Side chains for a minibinder against a halobacterial output domain

The surface this binder covers has a helical stretch bearing hydrophobic side chains and a strand edge open to backbone hydrogen bonds, with several acidic residues around them. It belongs to a Halobacterial output domain-containing protein from Halobacteria. An 87-residue minibinder meets it with its third strand, its third helix and the loop between them. Every structure and effect described here is a computed prediction, and none comes from a binding experiment.

Target sequence: MAPSTPRDSDTSPDLLVDIVETLETHGLPSDSYQLHDAVDVEALERLLVSSAGDVEVRFTVEGIQLVVTQDGVDVLLDEPAGSPDH

Starting binder: PPPKGIVIRIRQYPEENLIYIFIFTKKLSPRVVAELQYGKMSPNEYKRKAREYGPKLIIEIRPTEPLSEKQIRDFAEAQARQLLASQ

Predicted complex (target, then binder):
Amino acid sequence: MAPSTPRDSDTSPDLLVDIVETLETHGLPSDSYQLHDAVDVEALERLLVSSAGDVEVRFTVEGIQLVVTQDGVDVLLDEPAGSPDH
Amino acid sequence: PPPKGIVIRIRQYPEENLIYIFIFTKKLSPRVVAELQYGKMSPNEYKRKAREYGPKLIIEIRPTEPLSEKQIRDFAEAQARQLLASQ
């Protein structure tokens, strides 16, 4: 019933679930977006698995910026307004 | 090869451990294409300029070890195919 909490111990479907749960935690219910409009999660997982080193992938779903690594999924909060990359 | 009607722009900054993938669902004019090919843009300049042209997807990859061209291309093309299928 309860899947393993550590994401690293599980296979493909867990990344999709982690993304959906993270978005819901930050106020975006799953019936308000189509994740496949923002990212191909299977391709994302293949990239993460095939990478020799650590990798961070950032993309946006309905204004929420997600950060995905081999360790899990998180949200990147914007830096002070107007300058996230200044 | 990218799906018809989709434009994929990939920009790599190996010294910055940074790869940008921008995917557009519209044609880009030759002037826009030339502008995005300009080789002197810093990562921040490229990101700002490319965002002005209305990309549908913006993906940043920050690898600690170099990714192969095949890894990057396969990933970018998969994203484009997924986007087209969801139209």

Each mutant is made from the incumbent, the best design so far, and compared with it. Edits are always in the binder, and target residues are labelled as such.

1. Q: What happens with Ile61 to Tyr and Leu83 to Asp? A: Predicted affinity decreases sharply. Ile61, on the binder's third strand, rests against target Val57, while Leu83 grazes target Asp37. The mutant has no reliable placement, so crowding by tyrosine and repulsion between the aspartates are only possible explanations.

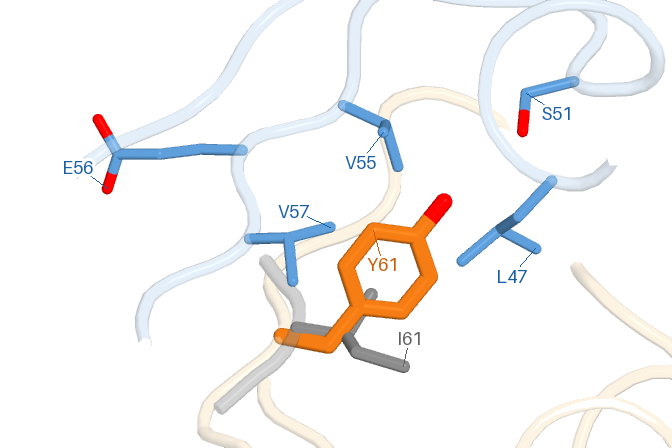
Ile61 to Tyr, overlaid on the incumbent's pose, with the old side chain gray, the new one orange and target residues including Leu47 and Val57 blue. These views use one predicted model apiece and draw its polar contacts as dashes; the text follows the consensus of the predictions, so the two can differ.

2. Q: How do Leu57 to His and Ala78 to Lys fare? A: The pair is predicted to be harmful. Leu57 lies against target Ala38, and Ala78, in the third helix, lightly touches target Asp40, Ala43 and Arg46. The new contacts are uncertain, but histidine may lose a nonpolar contact, and lysine may sit poorly beside target Arg46.

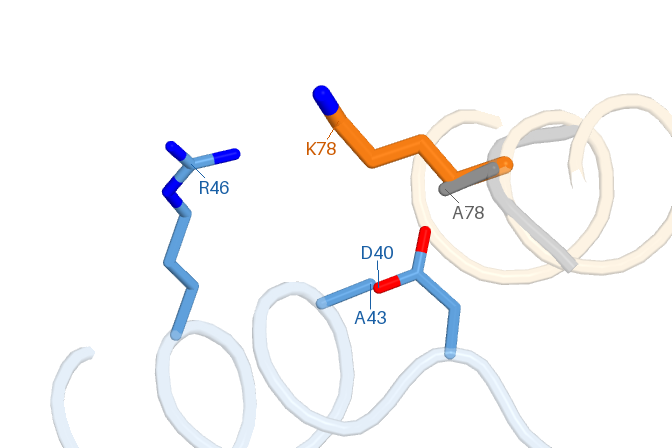
Ala78 to Lys beside target Asp40, Ala43 and Arg46.

3. Q: What about Glu60 to Ala, Phe75 to Arg and Gln79 to Ser? A: The predicted effect is strongly negative, and no clear binding mode emerges. In the incumbent, Glu60 pairs its backbone with target Arg58, Phe75 covers target Ala43, Leu44 and Leu47, and Gln79 hydrogen-bonds to the backbone of target Asp40. A charge on that hydrophobic patch is a plausible cause, though it is not isolated.

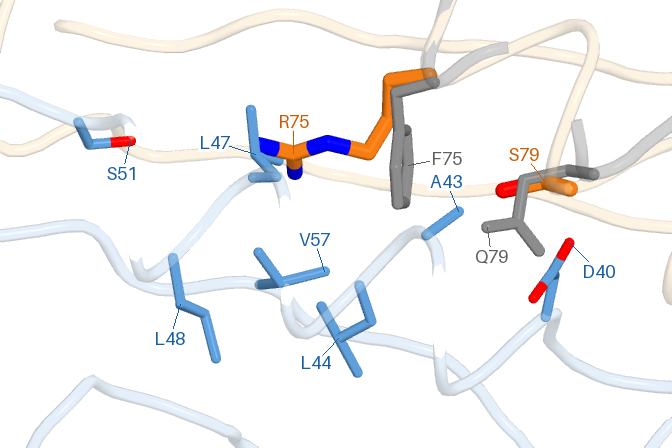
Gln79 to Ser and Phe75 to Arg, overlaid on the incumbent's pose near target Asp40, Leu44 and Leu47.

4. Q: What comes of Phe75 to Trp with Gln79 to Arg? A: These edits are predicted to impair binding severely. Both original residues fit against the target, Gln79 at target Val39 and Asp40, and both replacements are larger. Space may be limiting, although the mutant's geometry is too uncertain to tell.

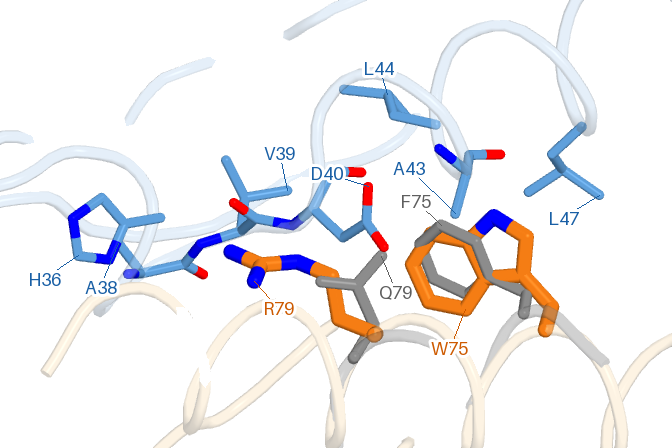
Gln79 to Arg and Phe75 to Trp, overlaid on the incumbent's pose near target Val39, Asp40 and Leu44.

5. Q: What does Ile61 to Glu do alone? A: It is predicted to destabilize the complex greatly, leaving no dependable pose. A carboxylate replaces the hydrocarbon that meets target Val57. Shielding a charge from water is costly, so this position probably needs a nonpolar side chain.

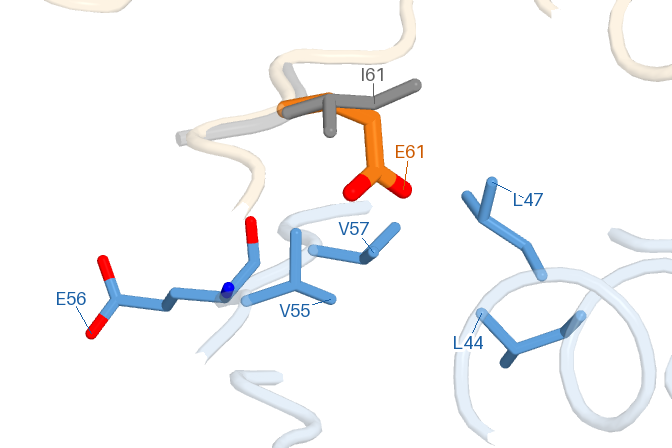
Ile61 to Glu, overlaid on the incumbent's pose near target Leu44, Leu47 and Val57.

6. Q: And Ile61 to Val with Glu65 to Ala? A: The pair is predicted to be harmless, but brings no gain and is not kept. Valine, branched and nonpolar like isoleucine, preserves the contact with target Val57. In the loop, Ala65 only brushes target Ala52 and Gly53, where glutamate packed, suggesting that this packing matters little.

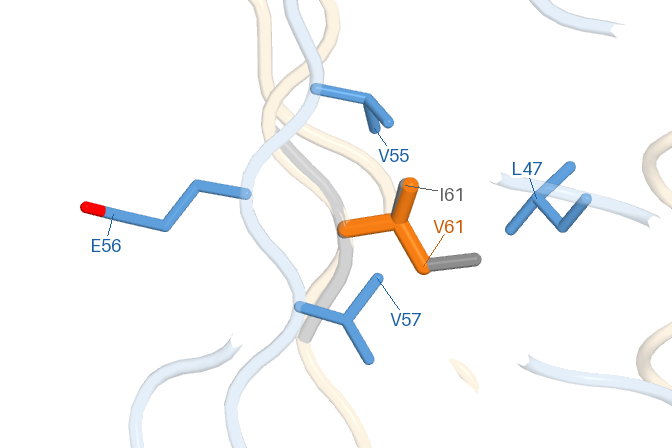
Ile61 to Val beside target Leu47, Val55 and Val57.

7. Q: What follows from Glu60 to Gln and Phe75 to Met? A: Predicted affinity decreases steeply, and the binder cannot be placed with confidence. Glutamine could in principle keep the backbone bond to target Arg58. Suspicion therefore leans toward flexible methionine, which may cover target Leu44 and Leu47 less well than a flat ring, but either edit could contribute.

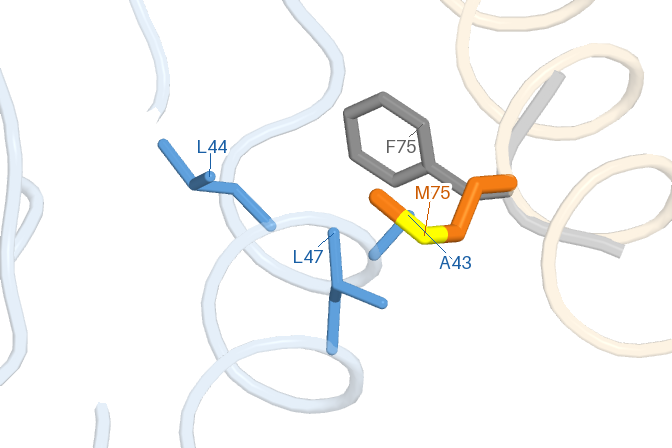
Phe75 to Met, overlaid on the incumbent's pose near target Ala43, Leu44 and Leu47.

8. Q: How about Glu60 to Lys, Arg62 to Glu and Thr64 to Arg? A: Together they are predicted to be very harmful. The original residues pair through their backbones with target Arg58, Glu56 and Asp54, respectively, and Arg62 also forms a salt bridge with target Glu56. Lys60 might repel target Arg58, but there is no trustworthy pose to check.

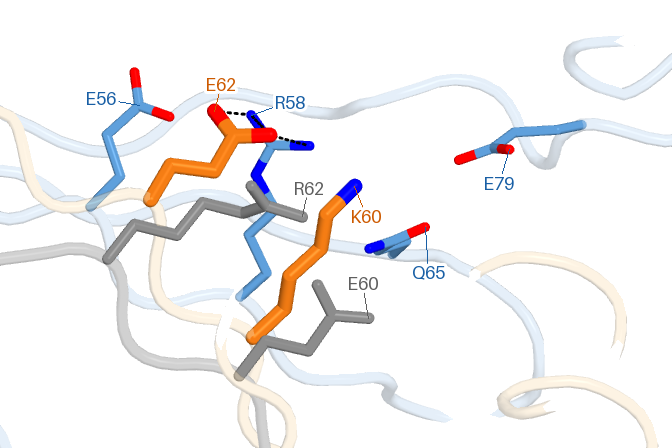
Arg62 to Glu and Glu60 to Lys beside target Glu56 and Arg58.

9. Q: What does Arg62 to Glu do by itself? A: Predicted affinity is about unchanged, and the incumbent stays. The backbone bond to target Glu56 survives, while the salt bridge to it becomes a meeting of like charges. In apparent compensation, Glu62 and Glu60 both bridge to target Arg58. This reversal alone therefore does not explain the previous mutant.

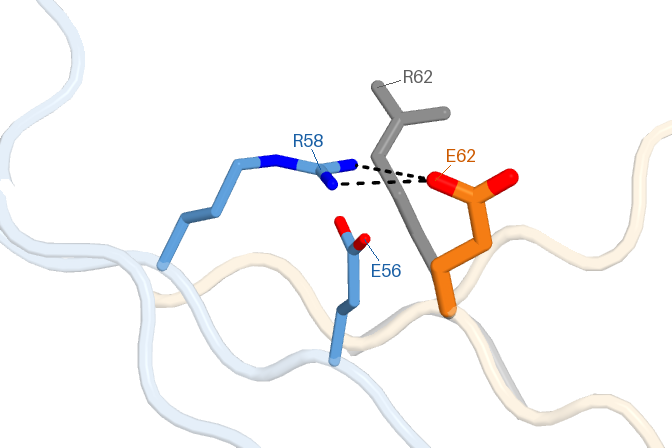
Arg62 to Glu beside target Glu56 and Arg58.

10. Q: Where do Ile59 to Lys and Arg62 to Pro lead? A: They are predicted to destabilize the complex badly, with no settled arrangement. Proline lacks an amide hydrogen and may disrupt strand pairing with target Glu56. Lysine could also be at fault, adding charge where Ile59 skims target Val57, Arg58 and Phe59.

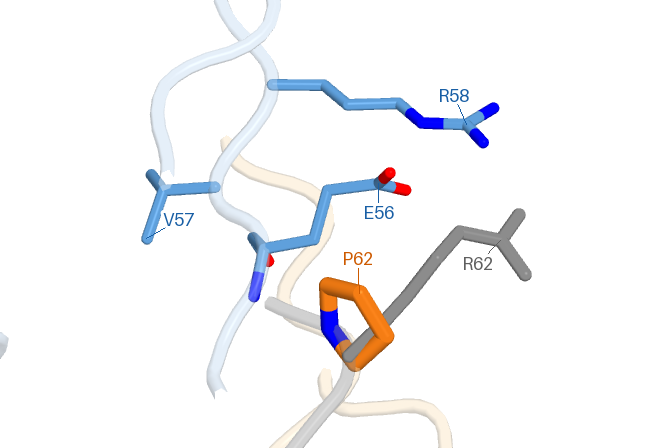
Arg62 to Pro, overlaid on the incumbent's pose near target Glu56, Val57 and Arg58.

11. Q: What is the effect of Lys47 to His, Ile61 to Gly and Leu67 to Met? A: The predicted effect is negative and large. Binder Lys47 has no lasting target contact, whereas Ile61 meets target Val57 and Leu67 meets target Leu47. Glycine may leave a cavity and loosen the strand, but the combined edits and an unresolved pose leave the cause open.

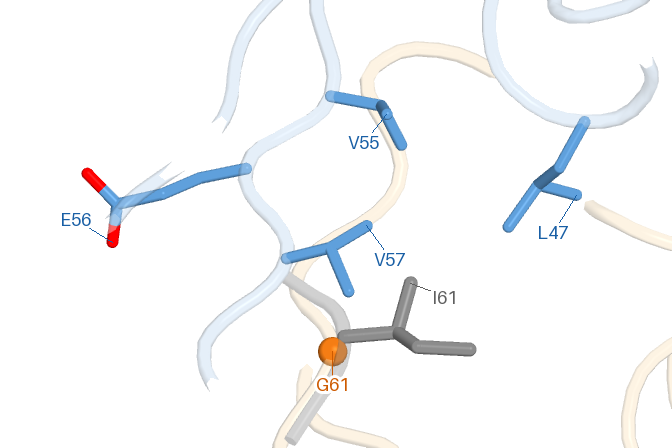
Ile61 to Gly, overlaid on the incumbent's pose near target Leu47, Val55 and Val57.

12. Q: How does the binder take Pro63 to Asn with Phe75 to Trp? A: This mutant is predicted to impair binding greatly and has no convincing placement. Pro63 makes only glancing contact with target Asp54 and Val55, though it may stiffen the strand's end. Tryptophan appears in mutant 4 too, hinting that it is too bulky for the patch around target Leu44.

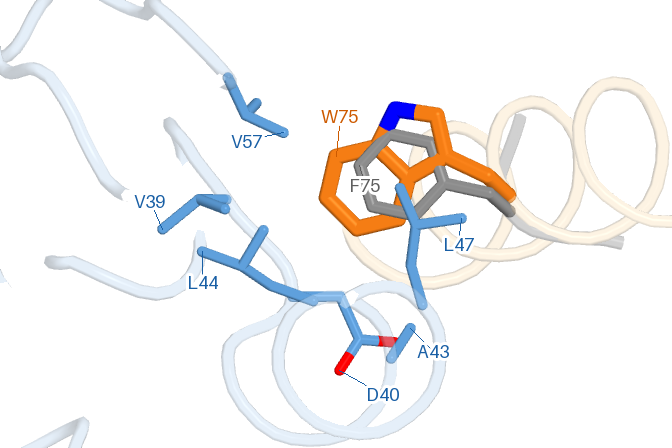
Phe75 to Trp beside target Ala43, Leu44 and Leu47.

13. Q: What happens with Glu60 to Tyr and Thr64 to Lys? A: Predicted affinity increases, and this becomes the incumbent. Both positions keep their strand-pairing bonds. Tyr60 now lies against target Arg58, which Arg62 stops packing against. Lys64 gives up threonine's extra hydrogen bond but brings positive charge to target Asp54. Either the ring beside arginine or the charge match could help.

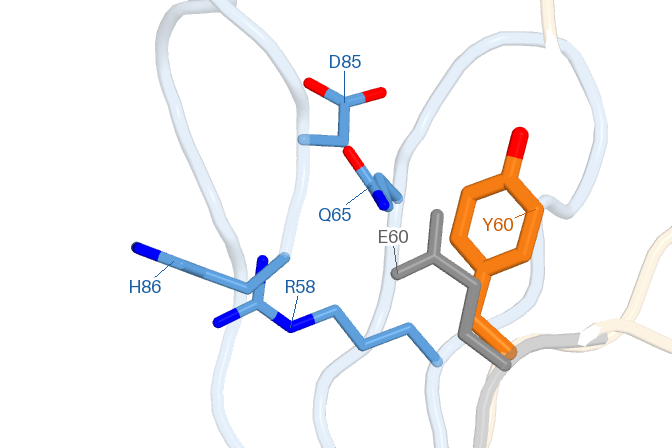
Glu60 to Tyr beside target Arg58, Gln65 and His86.

14. Q: What does Leu57 to Arg do? A: It is predicted to improve binding and is carried forward. Leucine simply rests on target Ala38. Arginine packs against target Ala38 and Val39 and hydrogen-bonds to the backbone of target His36, Asp37 and Ala38. Carbonyls at a helix end suit its positively charged donors, apparently outweighing the lost contacts of Leu67 with target Leu47 and Ser86 with target Asp37.

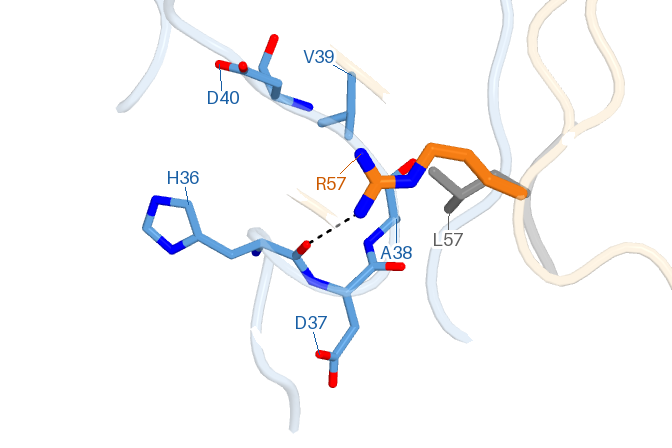
Leu57 to Arg beside target His36, Asp37, Ala38 and Val39.

15. Q: What about Lys56 to Arg and Gln71 to Met? A: The predicted effect is neutral, so neither is kept. Arg56 turns a faint contact with target Asp37 into a salt bridge and a hydrogen bond to its backbone. Met71 trades hydrogen bonds to target Ser50 for packing on target Ser50 and Ser51. The changes may cancel, or both may matter little.

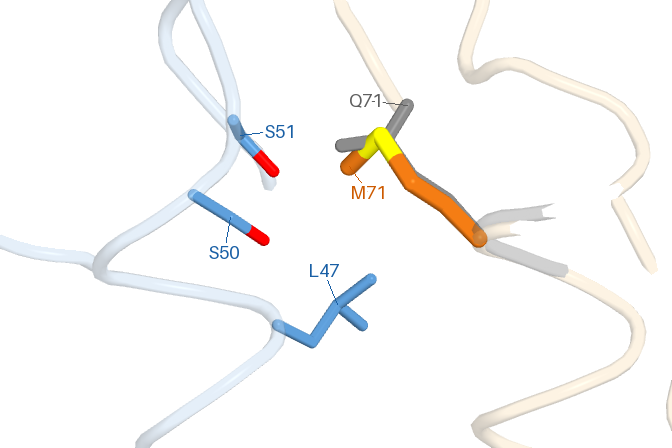
Gln71 to Met beside target Leu47, Ser50 and Ser51.

16. Q: How do Lys56 to Leu, Gln71 to Asn and Gln79 to Arg fare? A: The trio is predicted to be highly harmful, and its contacts cannot be assigned. Leucine removes a charge near target Asp37, asparagine may fall short of target Ser50, and arginine may lose the bond to target Asp40. Arg79 also features in mutant 4, again with company.

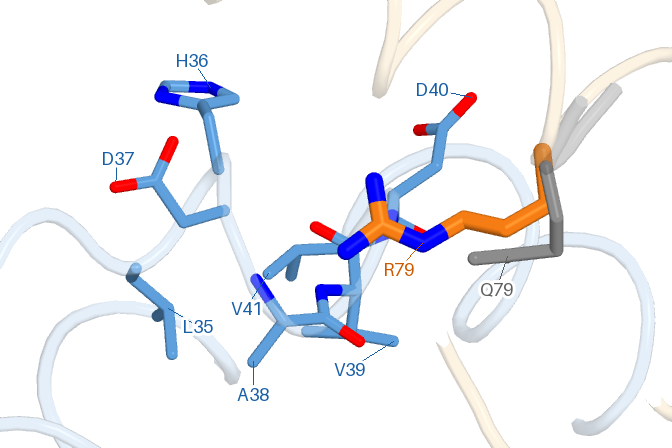
Gln79 to Arg, overlaid on the incumbent's pose near target His36, Val39 and Asp40.

17. Q: What comes of the reversal Lys64 to Thr? A: Predicted affinity holds about level, and Lys64 stays. Threonine replaces a salt bridge to target Asp54, present in the current incumbent, with a hydrogen bond to that residue's backbone. Arg62 also shifts from packing on target Arg58 to bonding with target His86. The tie hints that lysine was not the main source of the gain in mutant 13.

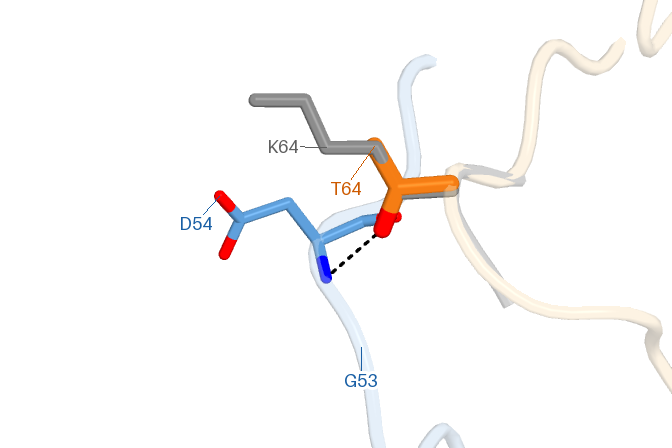
Lys64 to Thr beside target Gly53 and Asp54.

18. Q: And Ile58 to Leu, Lys64 to Ala and Gln71 to Arg? A: Predicted affinity decreases sharply. Leu58 remains marginal to the interface, Ala64 loses the salt bridge to target Asp54, and Arg62 no longer packs against target Arg58. Arg71 leans on target Leu47 and Ser50, bonding to the serine's side chain but no longer its backbone. These modest shifts do not explain so large a drop.

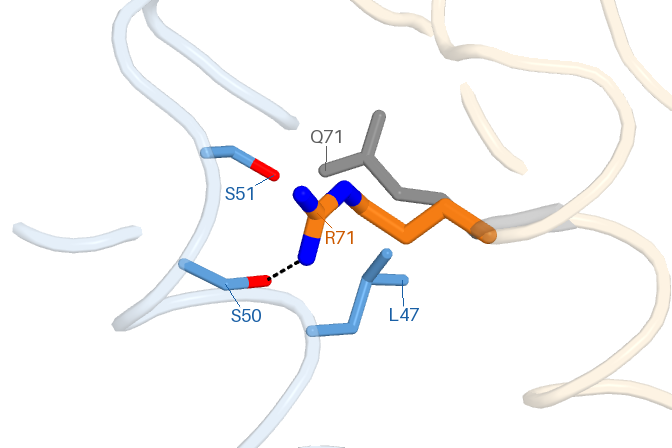
Gln71 to Arg beside target Leu47, Ser50 and Ser51.

19. Q: What follows from Ala34 to Tyr, Tyr46 to Phe and Tyr60 to Glu? A: The set is predicted to stabilize the complex, and all three are kept. Glu60 retains the backbone bond and packing with target Arg58 and adds a salt bridge. Positions 34 and 46, in the binder's first two helices, make no persistent target contact but might affect the fold, so no single edit earns the credit.

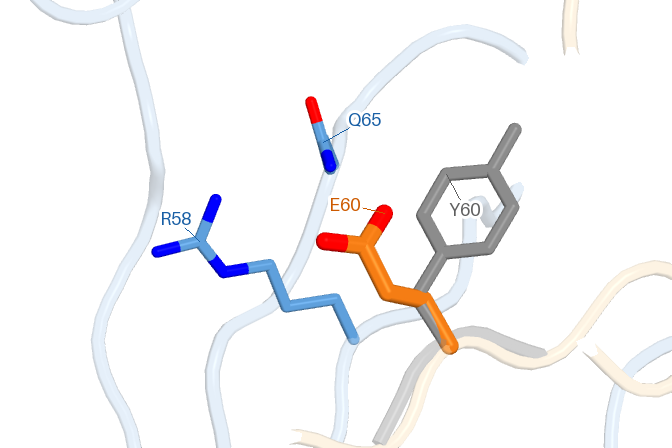
Tyr60 to Glu beside target Arg58 and Gln65.

Mutant 19 is the best design overall, with a confidently modelled interface and far better predicted binding than the start. It carries Ala34 to Tyr, Tyr46 to Phe, Leu57 to Arg and Thr64 to Lys, with position 60 back at glutamate.

Final binder: PPPKGIVIRIRQYPEENLIYIFIFTKKLSPRVVYELQYGKMSPNEFKRKAREYGPKRIIEIRPKEPLSEKQIRDFAEAQARQLLASQ

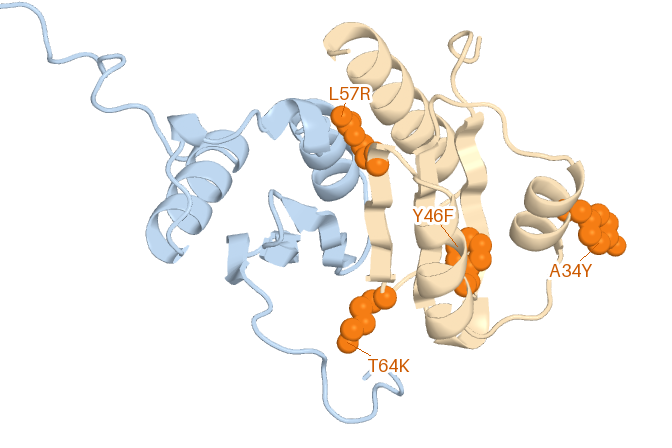
The whole final complex, with the target pale blue, the binder pale orange and side chains that differ from the start as orange spheres.

For this target, the predictions favor a hydrophobic center beside a paired strand. Binder position 61 wants a branched nonpolar residue, isoleucine or valine, against target Val57. Phenylalanine is favored at 75, over target Ala43, Leu44 and Leu47, as is glutamine at 79, bonded to target Asp40. Every mutant replacing either fares far worse, though always with other edits present.

Positions 60, 62 and 64 supply the backbone pairing and allow more variety: glutamate or tyrosine at 60, arginine or glutamate at 62, and lysine or threonine at 64. The clearest single predicted gain comes from arginine at 57, donating hydrogen bonds to the backbone of target His36 through Ala38. The predictions argue most directly against a negative charge at 61. Less directly, they disfavor tyrosine or glycine there, proline at 62, arginine at 79, and tryptophan, methionine or arginine at 75.